# Editing a Nanobody Against the Legionella Vir Protein

The surface this binder has to cover is mostly helical, with a short loop at one edge. It belongs to the Vir protein of Legionella, and the sequence below may be only one domain of it. The binder is a nanobody, a single antibody domain that makes contact mainly through three loops, CDR1, CDR2 and CDR3.

Target, Vir protein: MYQETMSSSSSDIRKAERRIDLLFSKFAAFYGHVWRSQFKDEVFLKFAKKEWQEALSEFADSVLTKAILNCRDFYELPPTLPQLMQCCRQIKKQTTFHVVKEGYVPANKELVESCLQRCKEFLGR

The helices offer oily or partly oily side chains (F30, C71, F74, C87, I91), polar ones (N70, Q83, Q90, Q94) and charged ones (K66 and R72, both basic, and D73, acidic). The loop adds Y75 and acidic E76. A binder here must cover greasy ground while satisfying the polar and charged groups around it.

Starting nanobody: EVQLQASGGGLVQAGGSLRLSCAASGSISNIRIMAWYRQSPGKERELVAKSNQTLYLIADSVKGRFTISNDAAKNTVDLQMNSLKPEDTAVYYCNARPPRGGPRIRPSDGVWGQGTQVTVSS

Modelled complex:
Amino acid sequence: MYQETMSSSSSDIRKAERRIDLLFSKFAAFYGHVWRSQFKDEVFLKFAKKEWQEALSEFADSVLTKAILNCRDFYELPPTLPQLMQCCRQIKKQTTFHVVKEGYVPANKELVESCLQRCKEFLGR
Amino acid sequence: EVQLQASGGGLVQAGGSLRLSCAASGSISNIRIMAWYRQSPGKERELVAKSNQTLYLIADSVKGRFTISNDAAKNTVDLQMNSLKPEDTAVYYCNARPPRGGPRIRPSDGVWGQGTQVTVSS
Repeated sequence: MYQETMSSSSSDIRKAERRIDLLFSKFAAFYGHVWRSQFKDEVFLKFAKKEWQEALSEFADSVLTKAILNCRDFYELPPTLPQLMQCCRQIKKQTTFHVVKEGYVPANKELVESCLQRCKEFLGR
Repeated sequence: EVQLQASGGGLVQAGGSLRLSCAASGSISNIRIMAWYRQSPGKERELVAKSNQTLYLIADSVKGRFTISNDAAKNTVDLQMNSLKPEDTAVYYCNARPPRGGPRIRPSDGVWGQGTQVTVSS
């Protein structure tokens, strides 16, 4: 019997559905009725979640989480799907930490300065 | 604490261009959002444009004519104003919102620069 990718796909699909459910719940909390009123019809809500899940599937959970918070802090009205995707793309480009066992390279000047300040504090000022 | 220095205003003929600049200094490592607002006499201060390191928003009234850019190395935010109209005449204010104190709801909770006058003659 062949092992098909559909078994792996099912687990991945359920995980992706859960993160989209979380995103929709967060935006409902952030934007209130402005968000919820767009999705009063349960059939349309299910369709919208599926479309958003597909569009956002290329982004890691960490990127999406940062994008959701960035949108909360920046947009007074709910972002459109393309706006959220653009935010995700920018965060991928701006992700400043790739901490590895060696070759650690901070990409953000402000973060580097913060780390240096903490080192000064540990060394007795 | 953050200090903001705005510059670049002046008198220009309709159809002309100006570039405003706002430089942040002090405890600037955690500035999240920098914005330009404007206020005409007798009117409330209105948002023109805002940006963070990831996103930007331009007010509909100036979309296509104004652009916002920032330079993290210089800690500046610039407003390029093209195709200026007499209705763009206002005092332009720079605003910065520091990260502490939870979600930012209103621009009045941030730090304001001194305004710079922009006057567009017909």

Both chains are numbered sequentially from their first residue. Everything here, structures and binding outcomes alike, was computed; nothing was measured in a laboratory. The starting nanobody had no placement on the target that the model trusted, so its contacts could not be read. Each trial applied its edits to the template, the best design so far, and was compared with it.

## Trial 1: I28->R, N52->D, L55->F

I28 sits in CDR1, and N52 and L55 sit in CDR2. With no trusted placement for the template, what these residues touched was unknown. The edits put a positive charge at 28, a negative charge at 52 and an aromatic ring at 55.

The trio was predicted to bind worse, and the template stayed as it was. The new side chains had no reliable placement either, so the contacts offer no explanation.

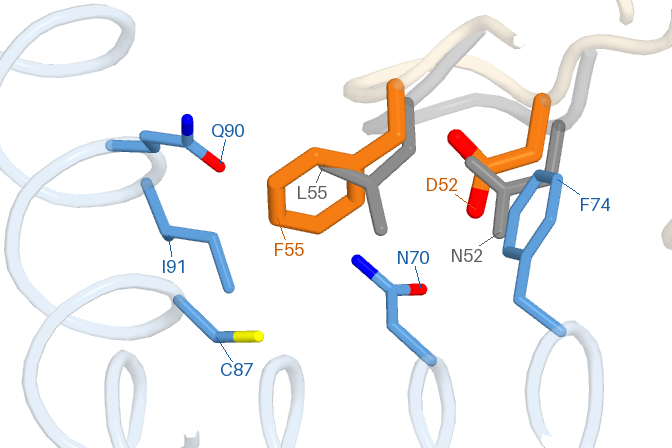
Close-up of L55->F and N52->D, with the old side chains in gray, the new ones in orange and target residues, including N70, F74 and C87, in blue. Throughout, dashed lines are the polar contacts of just the one model drawn; a bond that most other predictions lack is treated as absent in the text.

## Trial 2: T54->F, L55->Y, Y56->W

Three neighbors in CDR2 became aromatic, or more bulkily so. The old residues' contacts were again unknown.

This version was also predicted to bind worse, and none of its edits was kept. The model still settled on no dependable arrangement, which leaves the cause open. Three large rings side by side may simply have been hard to accommodate.

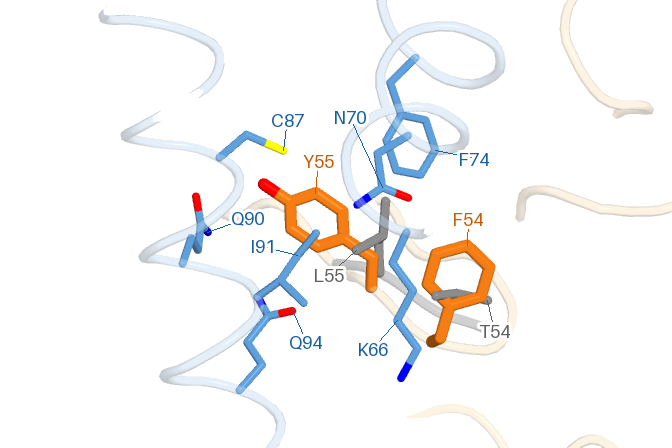
Close-up of L55->Y and T54->F near target residues K66, N70, F74, C87, Q90, I91 and Q94.

## Trial 3: T54->Y, P99->S, R104->Y

One edit fell in CDR2 and two in CDR3. T54 gained a ring with a hydroxyl, P99 became a small polar residue, and R104 exchanged its charge for an aromatic ring. The old contacts were still unreadable.

The design was predicted to bind far better, and all three edits entered the template. A usable pose now appeared. Binder Y54 hydrogen-bonded to target K66 and packed against K66, N70, Q90, I91 and Q94. S99 only grazed D73, and Y104 had no lasting contact. Tyrosine can pack and hydrogen-bond at once, which probably suits this mixed patch, though the trial did not separate Y54 from its companions.

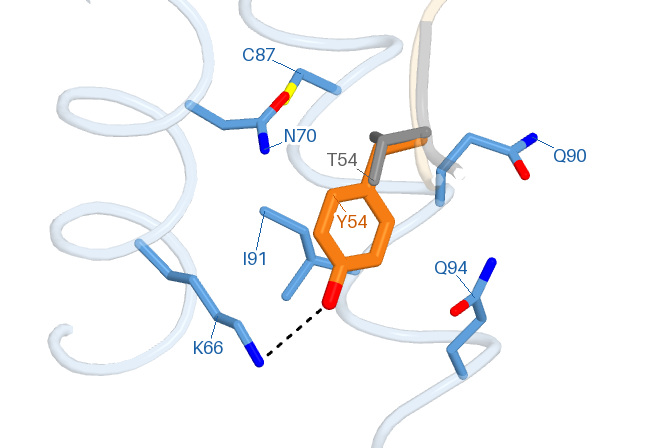
Close-up of T54->Y beside target residues K66, N70, C87, Q90, I91 and Q94.

## Trial 4: Y54->L, P103->S, P107->L

Y54 held the K66 hydrogen bond and the broad packing just described. In CDR3, P103 lightly touched F30 and R72, and P107 lightly touched E76.

The variant was predicted to bind far worse, so the template kept its tyrosine and both prolines. No trustworthy pose remained. Leucine is oily but has neither ring nor hydroxyl, so the loss of Y54 is a likely contributor; the proline edits may have added to it.

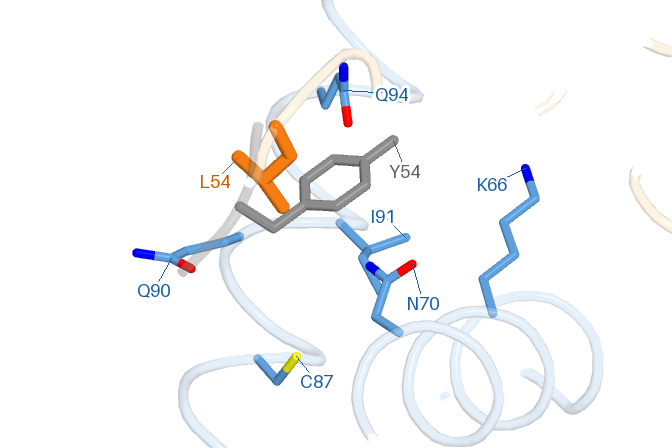
Close-up of Y54->L with target residues K66, N70, C87, Q90, I91 and Q94.

## Trial 5: Q53->V, L55->I, L57->F

All three positions are in CDR2. Q53 made two kinds of hydrogen bond to target Q94, one from its backbone and one from its side chain. L55 packed on F74, Y75 and C87, and L57 packed on F74.

Predicted binding fell sharply, and the template was unchanged. The model could no longer place the binder with any assurance. Valine's side chain cannot hydrogen-bond, so one link to Q94 was probably lost. The other two swaps kept oily character and changed only shape or size, and their share is unknown.

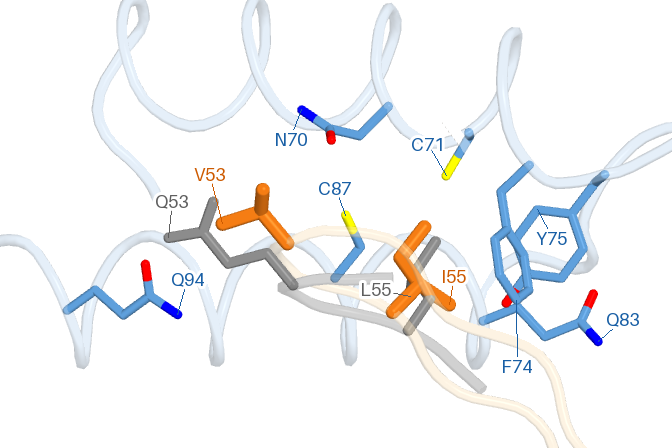
Close-up of L55->I and Q53->V, with target residues including F74, Y75, C87 and Q94.

## Trial 6: Y54->F, G102->K, I105->T

Y54 again stood to lose its hydroxyl, this time keeping its ring. In CDR3, G102 made a backbone hydrogen bond to R72, and I105 lightly touched D73.

This design, too, was predicted to bind far worse, and it was set aside. The pose shifted. F54 still packed on N70, Q90 and I91, but the bond to K66 was gone, as expected without a hydroxyl. K102 lightly touched R72 and D73, T105 held nothing steadily, and Q53 lost its backbone bond to Q94. The ring alone did not preserve the interface in this combination.

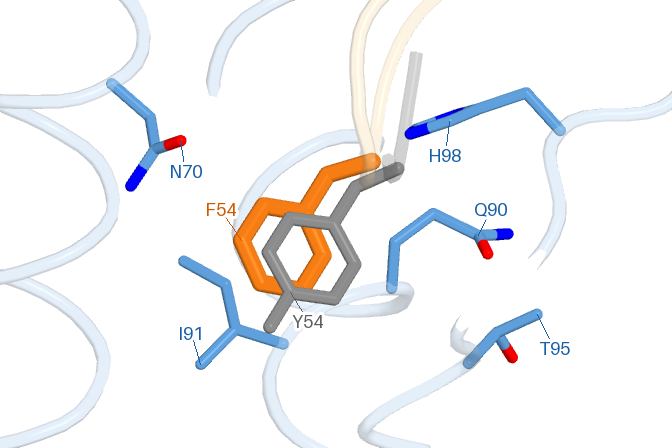
Close-up of Y54->F near target residues N70, Q90, I91, T95 and H98.

## Trial 7: N52->F, Y56->N, P103->Q

N52 hydrogen-bonded to N70 and packed on F74. Its CDR2 neighbor Y56 brushed F74 and Y75, while P103 in CDR3 brushed F30 and R72.

The result was a much worse predicted binder, and the template carried on without these edits. No pose could be relied upon. Phenylalanine cannot replace the side-chain hydrogen bond of N52, but the contacts do not show whether that loss, the bulk at 52 or another edit mattered most.

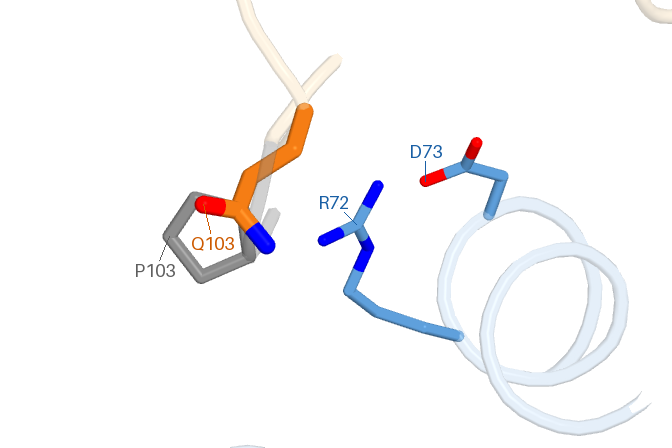
Close-up of P103->Q beside target residues R72 and D73.

## Trial 8: S51->K, Q53->G, Y54->I

All three edits fell in CDR2. They replaced S51, which lay lightly against F74; Q53, with its backbone and side-chain bonds to Q94; and Y54, with its bond to K66 and wide packing.

The variant was predicted to bind far worse and was not adopted. Its placement became uncertain. Glycine has no side chain to bond with Q94, and isoleucine has no ring or hydroxyl, so two well-connected residues were probably weakened together.

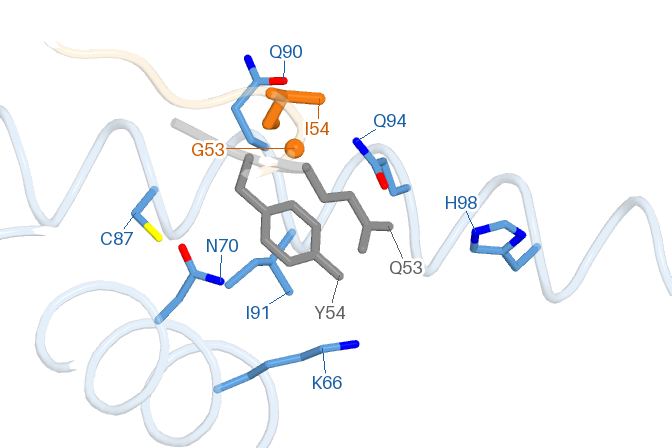
Close-up of Y54->I and Q53->G, with target residues including K66, N70, Q90, I91 and Q94.

## Trial 9: S51->T, S99->I, P103->I

Each old residue made only slight contact: S51 with F74, S99 with D73, and P103 with F30 and R72.

Even so, the design was predicted to bind far worse, and the template stood. The model offered no firm pose. Such light contacts do not explain so large a drop, and the three edits cannot be told apart.

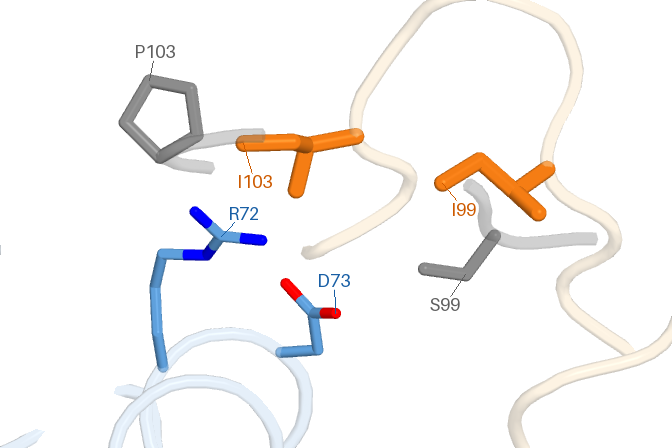
Close-up of P103->I and S99->I near target residues R72 and D73.

## Trial 10: S51->V, R97->E, P103->W

S51 and P103 had the same slight contacts as before. R97, in CDR3, used its side chain to hydrogen-bond to the backbone of D73.

Predicted binding was far worse, and no edit was carried forward. The binder's position could not be settled. Replacing a positive residue with a negative one beside acidic D73 probably introduced repulsion, though the other edits may also have contributed.

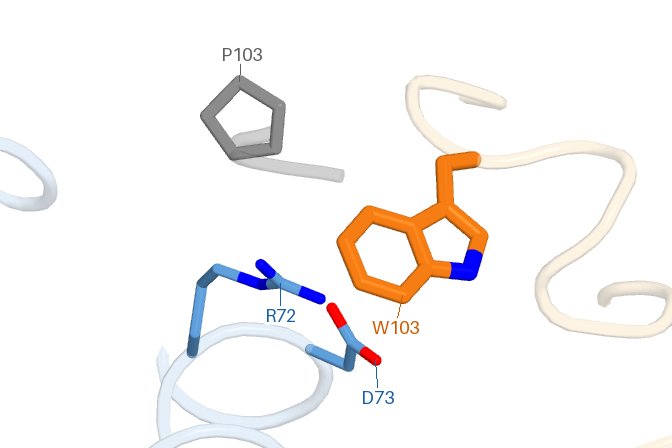
Close-up of P103->W beside target residues R72 and D73.

## Trial 11: N52->S, Y56->T, I58->L

All three edits lay in CDR2. N52 bonded to N70 and packed on F74, Y56 brushed F74 and Y75, and I58 had no steady contact with the target.

The design was predicted to bind far better, and S52, T56 and L58 joined the template. The pose shifted. S52 kept its packing on F74 but lost the bond to N70, T56 grazed only F74, and L58 still touched nothing steadily. Elsewhere, L55 added C71 to its contacts. Smaller side chains at 52 and 56 may have let the loop settle more favorably, but no trial tested them separately.

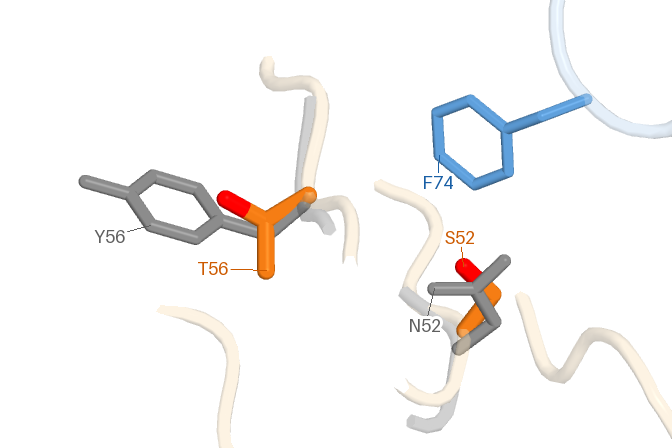
Close-up of N52->S and Y56->T beside target residue F74.

## Trial 12: S51->A, L55->R, L57->E

S51 still lay lightly against F74. L55 packed on C71, F74, Y75 and C87, and L57 packed on F74.

The variant was predicted to bind far worse, leaving the template intact. A believable pose was lost. Charged arginine and glutamate are poor substitutes for leucines resting on largely oily neighbors, which is the likeliest reason; S51->A remains unexplained.

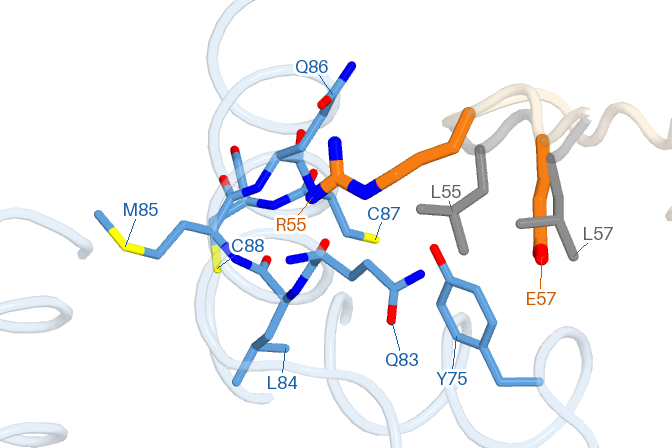
Close-up of L55->R and L57->E, with target residues including Y75, Q83, Q86 and C87.

## Trial 13: K50->I, Y54->S, L57->H

K50 packed on F74 and used its side chain to hydrogen-bond to that residue's backbone. Y54 kept its bond to K66 and its five packing partners, and L57 packed on F74.

This combination was predicted to bind far worse and was dropped. The model found no convincing arrangement. Isoleucine cannot make K50's side-chain bond, and serine is too small to replace tyrosine's packing, so several supports were probably weakened at once.

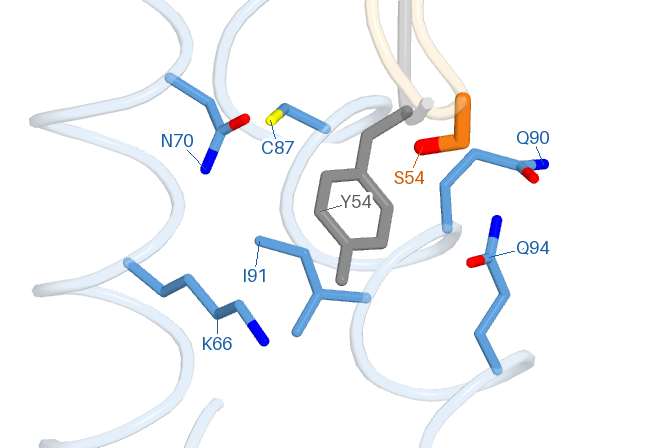
Close-up of Y54->S near target residues K66, N70, C87, Q90, I91 and Q94.

## Trial 14: Y54->V, L55->K, Y104->N

Y54 and L55 held the contacts already described. In the current template, Y104 of CDR3 packed on F74, Y75 and E76.

Predicted binding was far worse, and the template did not change. No secure pose emerged. The edits removed two aromatic rings and set a charge among the oily contacts of L55, a plausible but undivided set of causes.

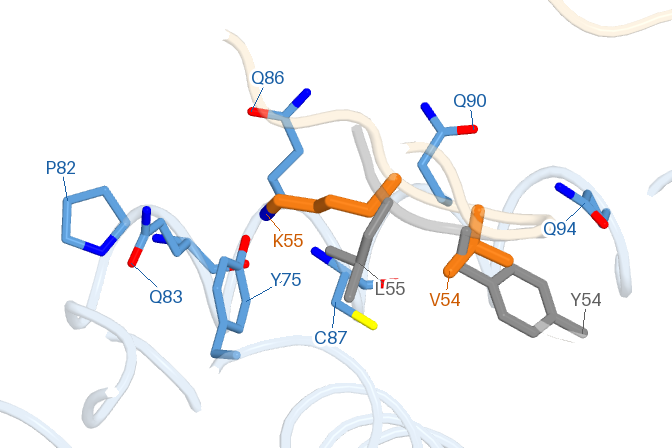
Close-up of L55->K and Y54->V, with target residues including Y75, Q83, C87, Q90 and Q94.

## Trial 15: Y54->G, G102->P, I105->F

Besides Y54, this trial altered two CDR3 residues. G102 lightly touched R72 and D73, while I105 packed on D73 and shared a backbone-to-backbone hydrogen bond with it.

The design was predicted to bind far worse, and its edits were left out. Its placement could not be trusted. Glycine has no side chain, so everything Y54's side chain contributed was necessarily removed; the effects of the CDR3 edits remain unresolved.

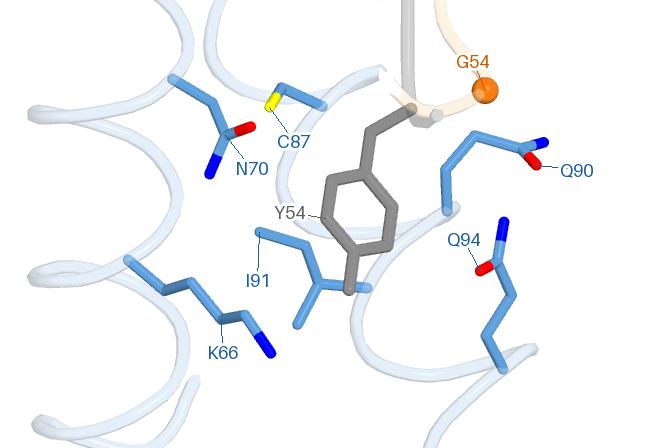
Close-up of Y54->G with target residues K66, N70, C87, Q90, I91 and Q94.

## Trial 16: I33->N, K50->R, Y104->R

I33, in CDR1, packed on F74. K50 packed on F74 and bonded to its backbone, and Y104 packed on F74, Y75 and E76.

The variant was predicted to bind far worse, and the template was kept. This time a shifted pose could be read. N33 hydrogen-bonded to the backbone of D73. R50 kept K50's contacts and added a salt bridge with E76, and P107 now packed on E76. Against that, R104 held no steady contact and L55 lost C71. The new polar links apparently did not repay the lost oily and aromatic packing.

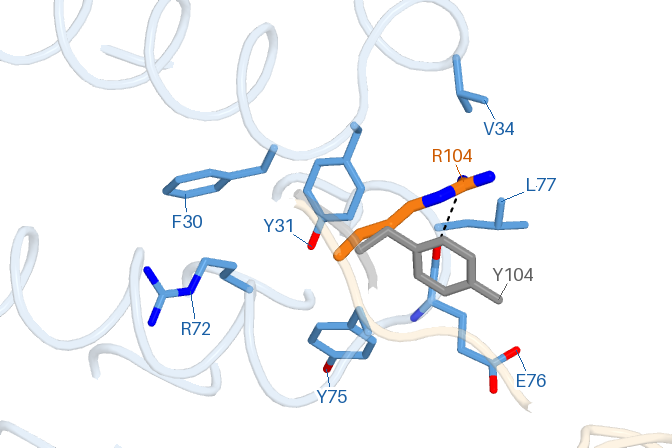
Close-up of Y104->R, with target residues including F30, R72, Y75 and E76.

## Trial 17: Y54->Q, L55->I, Y104->K

Y54, L55 and Y104 were all established packing residues, with Y54 also bonded to K66.

Once more the prediction was far worse binding, and the template passed on unaltered. The pose dissolved into uncertainty. Glutamine can hydrogen-bond but has no ring, and lysine at 104 is not aromatic either, so lost aromatic packing is a reasonable suspect. Isoleucine is about as oily as leucine, so any effect there would probably have come from shape.

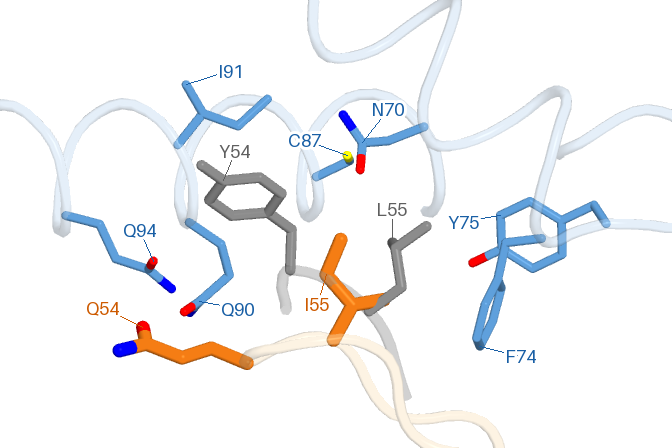
Close-up of L55->I and Y54->Q near target residues N70, F74, Y75, C87, Q90, I91 and Q94.

## Trial 18: Y54->R, G102->M, I105->L

Y54 kept its bond to K66 and its packing. G102 brushed R72 and D73, and I105 packed on D73 and shared the backbone bond with it.

The design was predicted to bind far worse, so none of its edits was retained. The binder adopted a different pose. R54 made no steady contact, M102 packed on Y75, Q83 and C87 with a backbone hydrogen bond to Q83, and L105 packed on Q86. Arginine and K66 are both positive, so repulsion may have helped to displace the loop.

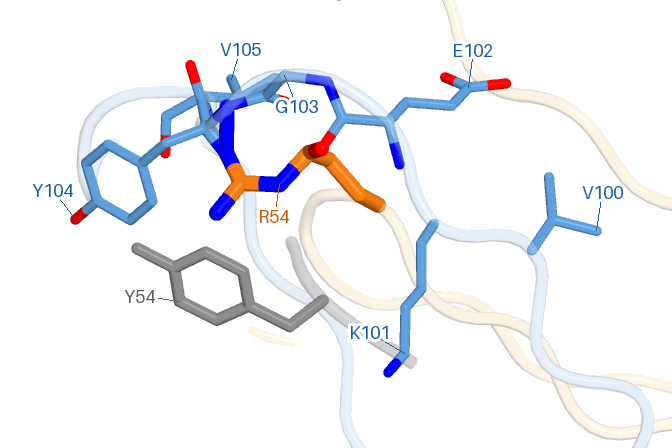
Close-up of Y54->R, with target residues V100 to V105 drawn.

## The design that emerged

The best design was the template formed in Trial 11. It carried N52->S, T54->Y, Y56->T, I58->L, P99->S and R104->Y, and was predicted to bind far better than the starting nanobody. Confidence in its modelled interface was moderate.

Final nanobody: EVQLQASGGGLVQAGGSLRLSCAASGSISNIRIMAWYRQSPGKERELVAKSSQYLTLLADSVKGRFTISNDAAKNTVDLQMNSLKPEDTAVYYCNARPSRGGPYIRPSDGVWGQGTQVTVSS

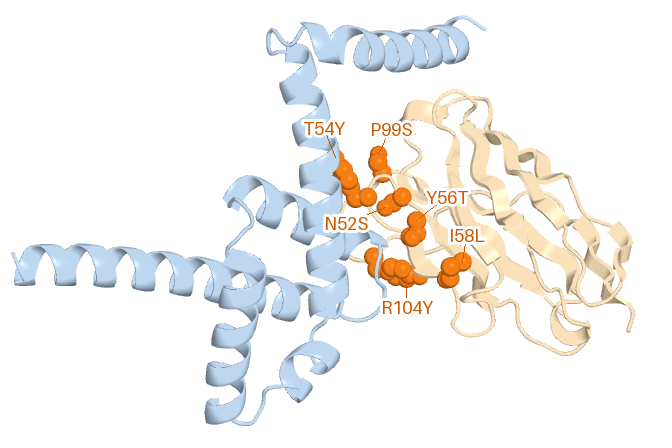
The whole final complex, with the target in pale blue, the binder in pale orange and the side chains that differ from the start as orange spheres.

## What this target wants from a binder

The predictions favor a CDR2-centered interface, supported by I33 in CDR1 and by Y104 and I105 in CDR3. Because every trial changed three residues, these lessons describe patterns, not isolated effects.

Position 54 has the broadest support. The predictions favor tyrosine, which packs across K66, N70, Q90, I91 and Q94 and bonds to K66. Aliphatic, small, polar and positively charged replacements all appeared in much worse predicted binders, as did phenylalanine, which keeps the ring but loses the hydroxyl.

Around F74, the predictions favor oily residues at 33, 55 and 57. Leucine at 55 also reaches C71, Y75 and C87. Charge at 55 or 57 looks risky, and even isoleucine at 55 came with losses. Leucine at 57 was never bettered by a larger ring, a charge or histidine. K50 complements this patch by packing on F74 and bonding to its backbone; arginine kept those contacts, but only in a losing combination.

Q53 suits Q94 through both backbone and side-chain hydrogen bonds, and neither replacement that lacked the side-chain bond fared well. At 52, small serine is favored in company with T56 and L58, even without the earlier bond to N70.

In CDR3, the predictions favor an aromatic residue at 104, against F74, Y75 and E76, and isoleucine at 105, beside D73. A negative charge at 97, near D73, looks best avoided, though it was tried only alongside other edits. Changes at 51, 102 and 103 also accompanied losses, but for reasons the contacts leave unclear. The course the predictions favor is to preserve the packing around Y54 and F74 before seeking new polar links, since gaining a salt bridge did not rescue a design that had lost such packing.